# Minibinder mutations against arsenite methyltransferase

The target is a bacterial arsenite methyltransferase.

Target sequence: MRKEKRPYVCPTELAGSLDNILRKAVHNPRKILEPYIRKNMTVLDLGCGPGYFTTELARLVGAEGRIIGVDLQQGMLEKTIRKIRGTYLEQRVKIHKCQEDKIGVPEKVDFVLLFWMIHEVPDQQRLFRELKSILNPDGRIWIIEPKIHVRKRSFNNMITLCELSGFEIIDRPKVCLSRTVLLSIRNK

Starting binder: QSLEELLEKNKDDFMKAFREMRNLPRFSSFGDYTDKGFDSIAKNPKKFKKAFKRFLKALESID

Modelled complex:
Amino acid sequence: MRKEKRPYVCPTELAGSLDNILRKAVHNPRKILEPYIRKNMTVLDLGCGPGYFTTELARLVGAEGRIIGVDLQQGMLEKTIRKIRGTYLEQRVKIHKCQEDKIGVPEKVDFVLLFWMIHEVPDQQRLFRELKSILNPDGRIWIIEPKIHVRKRSFNNMITLCELSGFEIIDRPKVCLSRTVLLSIRNK
Amino acid sequence: QSLEELLEKNKDDFMKAFREMRNLPRFSSFGDYTDKGFDSIAKNPKKFKKAFKRFLKALESID
């Protein structure tokens, strides 16, 4: 089934350009991430883009933690690399280019951040199956989607798919202009 | 980068969005602005910031 092709809220010409401006205007990475990211975590920043959250994740996990920044687009990864190269954060961040239908990360991770990206994934069921295979048993996944592009029903359908894939809801933290869900692997 | 710097750097994009949002049902509160009203918003930093806050409130009201 194809995703909805056009935003239900924004004019078509403006839909793509507003995301970056709105995110920069209203999202503070430290305030958003600090309650959920602990020192020494291995964190997957899936769809990291130009590293807007990646650098703050790296600060939060500390010297013994690790960030895996993953994106489909090499150009975005190069922007992230330029932000961290030569800084004290460089050794905490590993960059990985994914395929359209495969993350391809061999490490187990403690936390997965999916910030404003999952509505662009063509096969969410395959994504959640792969995420479950790399998430540590006590790990968590935080899915954050833009209200401007993702209807409430579409977001709820995605949550149902997560639950069918073996995840459970543990919280719905508030993030500006967003629908969010925090998930863990369901216990027996 | 400060909010004021971000808004000024992207002012033209926001003004285009405000004008186009006037005609959408979810943003009918922008429907009262005339073309002169939008010109006034573009020239006045206080009016621009107010319009941006209205735009954000409209976006946040999406259930």

All structures and binding changes here are computed, not measured, and each outcome reflects how a model rates the variant's predicted interface.

## Step 1: L6I/K16F/E20H/F52W

These mutations leave predicted stability essentially unchanged, so the starting design remains the incumbent. Binder Ile6 and Phe16 keep their predecessors' contacts. Trp52 extends from the target's Ala25 to Leu22 and Val26, while His20 loses target Pro11 and only grazes Leu14. Gains and losses may cancel.

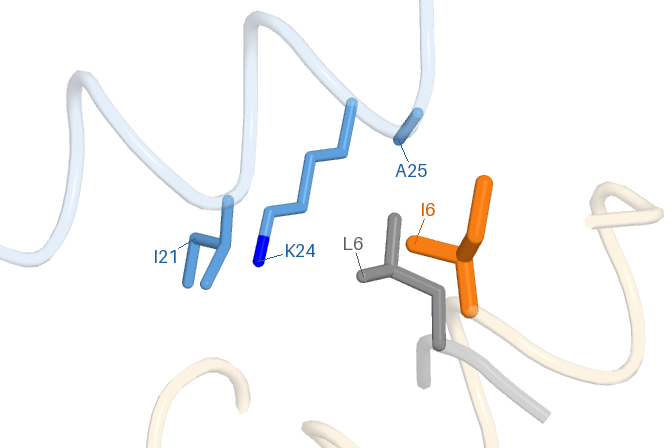
L6I near target Ile21, Lys24 and Ala25, with the old side chain gray, the new one orange and target residues blue. In every panel, a dashed line is a polar contact in that particular model; the discussion ignores those that don't recur across predictions.

## Step 2: L3K/N10Q/F14H/L59E

The calculation disfavors this set, and the incumbent stays. The variant has no reliable placement, so only the old contacts offer clues. Binder Leu3, Phe14 and Leu59 all rest on nonpolar target residues and all become polar or charged. Glu59 seems especially ill suited to the target's Leu22, Ile148 and Leu177, since burying a carboxylate costs hydration.

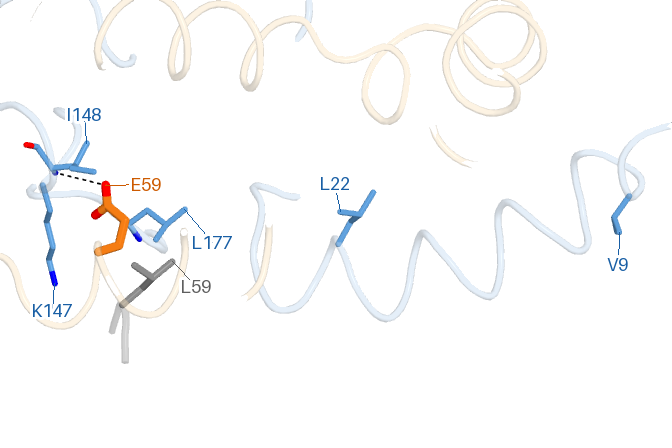
L59E with target Leu22, Lys147, Ile148 and Leu177.

## Step 3: L3Q/M21K

This pair is predicted to destabilize the complex and is dropped. In the incumbent, binder Leu3 lies against target Ala25, and Met21 against target Cys10 and Pro11. The model cannot dock the variant with confidence, but the loss of two hydrophobic side chains is a plausible cause.

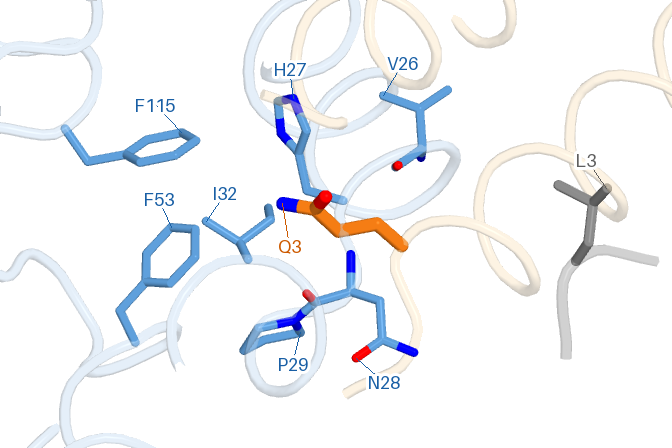
L3Q overlaid on the incumbent's pose, with target Val26, His27 and Pro29.

## Step 4: K9E/F48L

Strongly favored by the calculation, this variant becomes the incumbent. Neither position touches the target consistently, before or after. Elsewhere, binder Asp13, Ala17 and Met21 gain target Ser17, Leu18 and Val9, respectively, while Phe14 leaves target Ile21. The mutations may adjust how the binder's helices sit, though contacts alone do not explain so large a change.

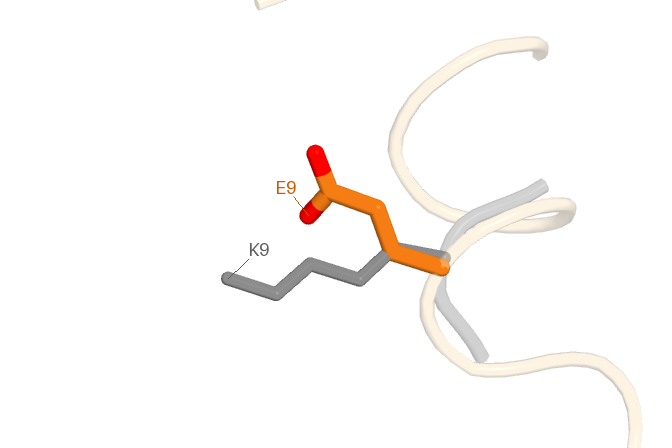
K9E, with no target residue close enough to draw.

## Step 5: D13F/M21W/F52V/E60Y

The prediction is a large destabilization, and the incumbent holds. No trustworthy pose emerges. Val52 has less reach than the phenylalanine covering target Ile21, Leu22 and Ala25, and Tyr60 removes a carboxylate from beside target Lys147 and Leu177. New rings at binder positions 13 and 21 could also crowd the interface.

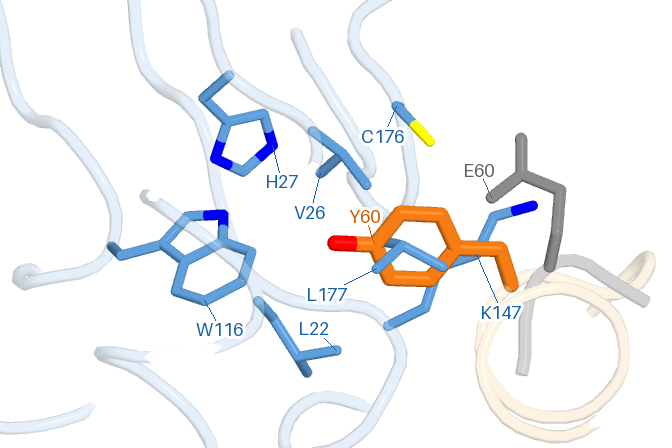
E60Y overlaid on the incumbent's pose, with target Lys147, Cys176 and Leu177.

## Step 6: D13I/L59I

Together these mutations are predicted to stabilize the complex, and both carry forward. Binder Ile13 keeps the aspartate's contact with target Ser17 and adds Ile21. Ile59 retains target Leu22 and Ile148 and also reaches Leu177. Both extend nonpolar packing, a likely source of the gain, though their shares cannot be separated.

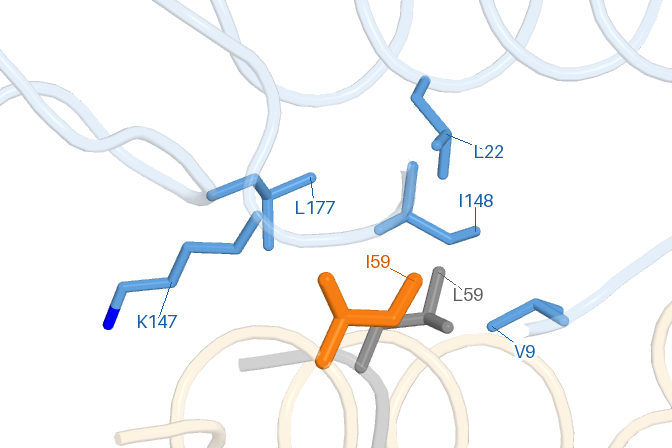
L59I with target Leu22, Ile148 and Leu177.

## Step 7: I59Y/E60M

The calculation strongly disfavors this pair, which is discarded. With the pose uncertain, the explanation is tentative. Tyrosine may be too large for the space binder Ile59 fills among target Leu22, Ile148 and Leu177. Methionine cannot reproduce the Glu60 side chain's hydrogen bond to the target backbone at Leu177.

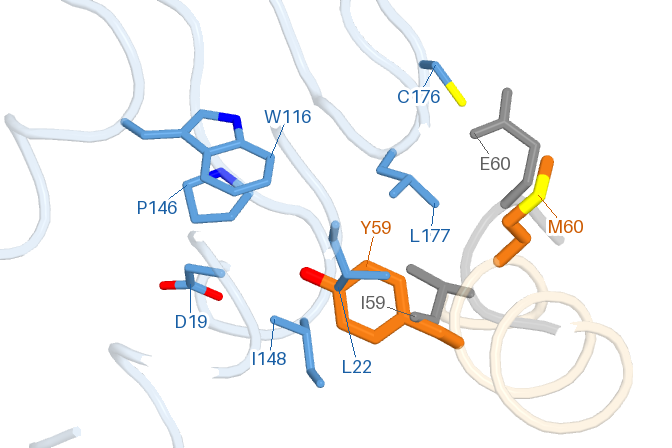
I59Y/E60M with target Leu22, Ile148, Cys176 and Leu177.

## Step 8: K16F/I59K

Predicted stability falls sharply, leaving the incumbent in place. The variant has no convincing binding mode. Binder Phe16, replacing a lysine that touches target Leu14, appeared without net harm in step 1. Suspicion therefore falls on Lys59, which would bring a charge into a hydrophobic patch near target Lys147.

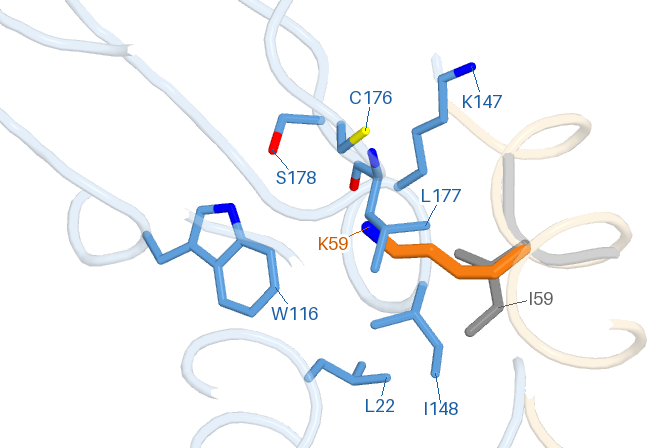
I59K overlaid on the incumbent's pose, with target Leu22, Lys147, Ile148 and Leu177.

## Step 9: I59M/I62V

These conservative mutations are predicted to destabilize the complex and are not kept. Binder Met59 touches the same three target residues as isoleucine, though its flexibility may make it costlier to hold in place. The shorter Val62 preserves a backbone hydrogen bond to target Lys147 but no longer packs against it.

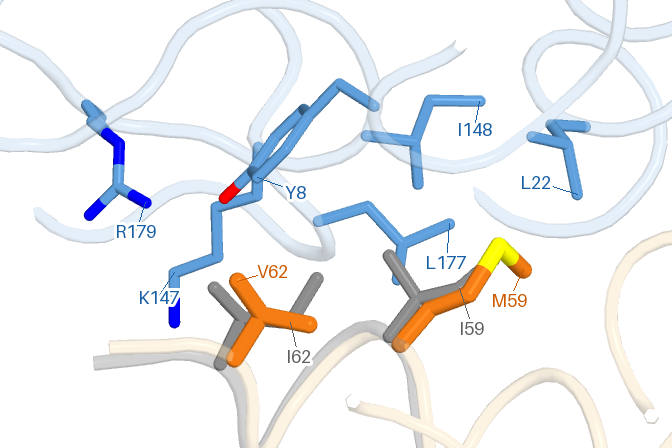
I59M/I62V with target Leu22, Lys147, Ile148 and Leu177.

## Step 10: F27N/F55Y/L56R/I59V

This combination is disfavored in the calculation, so the incumbent continues. Binder Asn27 loses target Val9, Tyr55 loses target Leu18, and Val59 loses target Leu22. Arg56 still meets target Val26, while the unchanged Phe52 trades target Ile21 for Val26. Thinner hydrophobic coverage probably accounts for the decline.

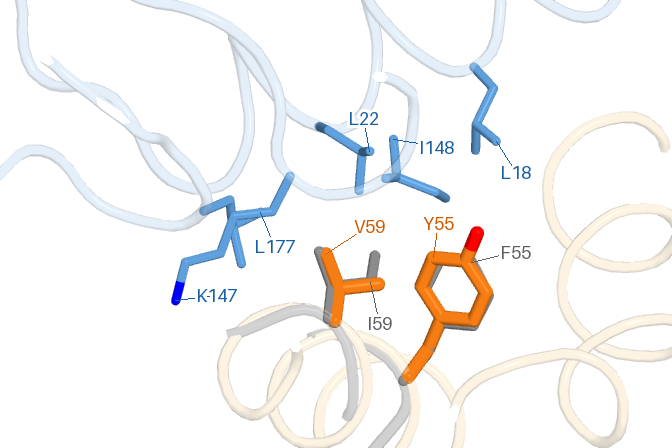
I59V and F55Y with target Leu18, Leu22, Ile148 and Leu177.

## Step 11: R26Q/F55D/I59V/I62V

A large predicted destabilization rules this variant out. Its placement is unresolved, but Asp55 would put a charge where the binder's phenylalanine covers target Leu18 and Leu22. Both valines shorten packing side chains. Gln26 removes a charge repulsion with target Arg151, yet may also sacrifice the arginine's hydrogen bond to target Tyr8.

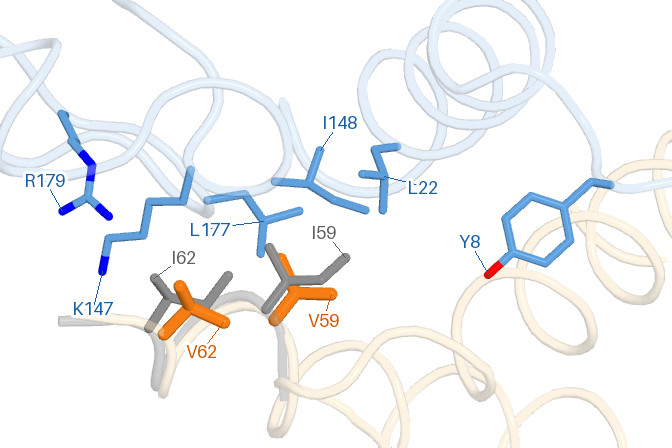
I59V/I62V with target Tyr8, Leu22, Lys147 and Ile148.

## Step 12: N10D/F27V/E60Y/D63T

The calculation weighs heavily against this set, and nothing carries forward. Without a dependable pose, the cause is inferred. Binder Thr63 forfeits the aspartate's salt bridge with target Lys152, and Tyr60 removes another carboxylate. Asp10 adds charge beside target Ile21, while Val27 offers target Val9 less surface than phenylalanine does.

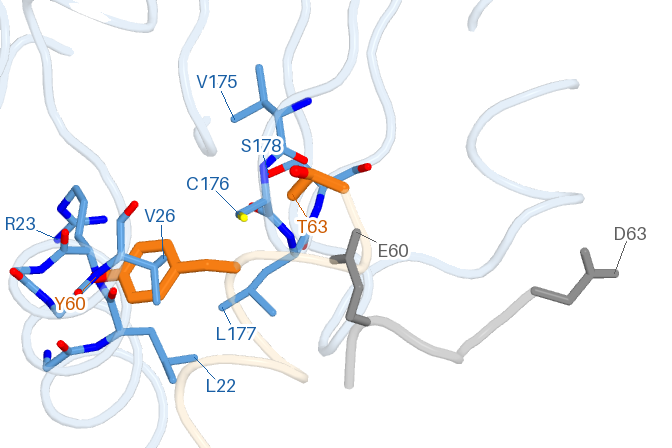
E60Y and D63T overlaid on the incumbent's pose, with target Leu22, Val26, Cys176 and Leu177.

## Step 13: I13T/E20Y/K47A/I62L

Predicted to stabilize the complex, these mutations give a new incumbent. Where binder Glu20 touches only target Pro11, Tyr20 spreads over Val9, Cys10 and Pro11, a plausible benefit of a broad ring on a nonpolar loop. Thr13, branched like isoleucine, keeps target Ser17 and Ile21. Leu62 still packs against target Lys147 but loses the backbone hydrogen bond, and position 47 remains without steady target contact.

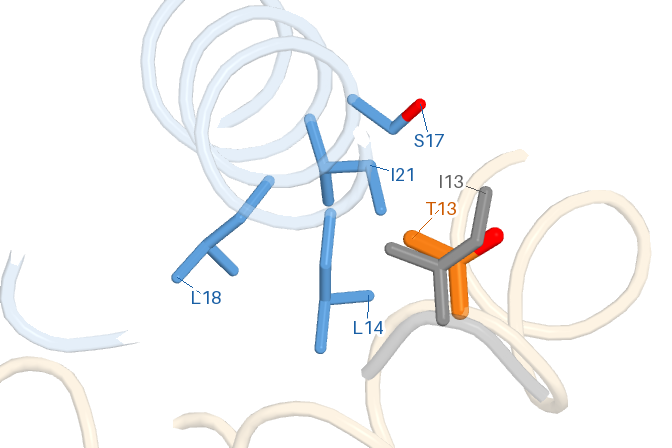
I13T with target Leu14, Ser17, Leu18 and Ile21.

## Step 14: T13H/M21D/L24E/L62R

The complex is predicted to be much less stable, and the incumbent is retained. The model finds no firm orientation. Binder Met21 and Leu24 both contact target Val9, with Met21 also reaching Ile148, so acids would likely fit poorly. Arg62 could repel target Lys147, and His13 may be too bulky beside target Ser17.

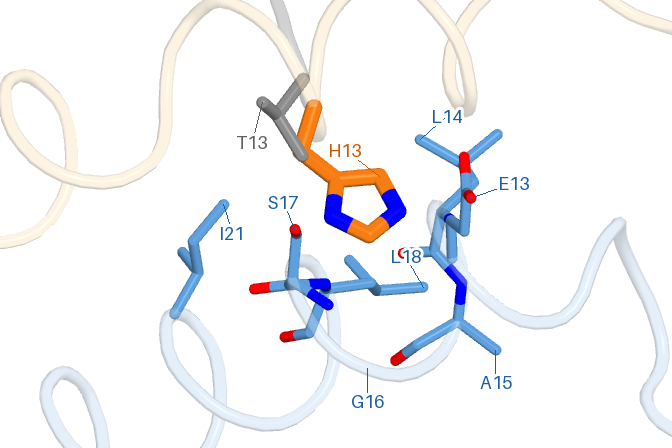
T13H overlaid on the incumbent's pose, with target Leu14, Ser17, Leu18 and Ile21.

## Step 15: D12Y/M15I/M21L/R22K

The calculation favors this variant, which takes over as the incumbent. Binder positions 12, 15 and 22 have no lasting target contact in either design. Leu21 only brushes target Val9, Leu18 and Ile148, whereas methionine packs against Val9 and Ile148. Binder Leu62 exchanges its packing on target Lys147 for a backbone hydrogen bond to Arg179. These contacts do not clearly explain the improvement.

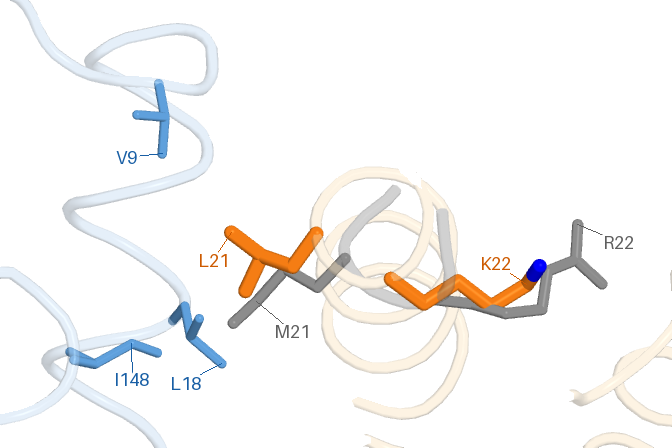
M21L and R22K with target Val9, Leu18 and Ile148.

## The resulting design

The best design combines steps 4, 6, 13 and 15. Its interface is modelled with confidence, and the complex is predicted to be far more stable than the starting one.

Final binder: QSLEELLEENKYTFIKAFRYLKNLPRFSSFGDYTDKGFDSIAKNPKALKKAFKRFLKAIESLD

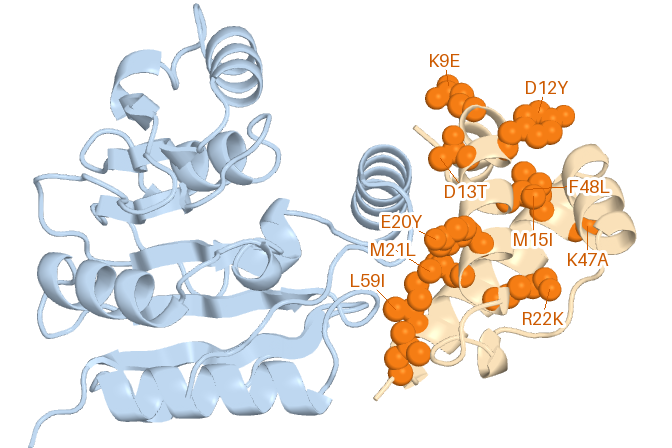
The final complex, with the target pale blue, the binder pale orange and side chains that differ from the start as orange spheres.

## What the predictions favor

Every step combines mutations, so single-position preferences are inferences. The predictions mainly favor nonpolar coverage of the target's helical surface from Leu14 to Val26. The binder's third helix supplies Phe52, Phe55 and Leu56, with Ile59 bridging target Leu22, Ile148 and Leu177. Position 59 appears to suit isoleucine or leucine, as variants with charged, aromatic, shorter or more flexible replacements all fare worse.

On the binder's first helix, Leu6 and Asn10 meet the same target surface. The favored designs have isoleucine or threonine at 13 against target Ser17 and Ile21, tyrosine at 20 against target Cys10 and Pro11, and methionine or leucine at 21.

Polar contacts anchor the binder's C-terminal end. Glu60 forms a salt bridge with target Lys147 and a hydrogen bond to the Leu177 backbone, and every variant replacing it is strongly disfavored. The backbones of binder Leu62 and Asp63 bond to target Arg179, while binder Arg26 bonds to the target backbone at Lys147 and Ile148.

The calculations argue against placing charges at binder positions 21, 55 and 59, removing the acid at 60, or shrinking the hydrophobic side chains at 27, 52 and 62. Positions away from the interface also deserve attention, since K9E/F48L brings a large predicted gain without steady target contact.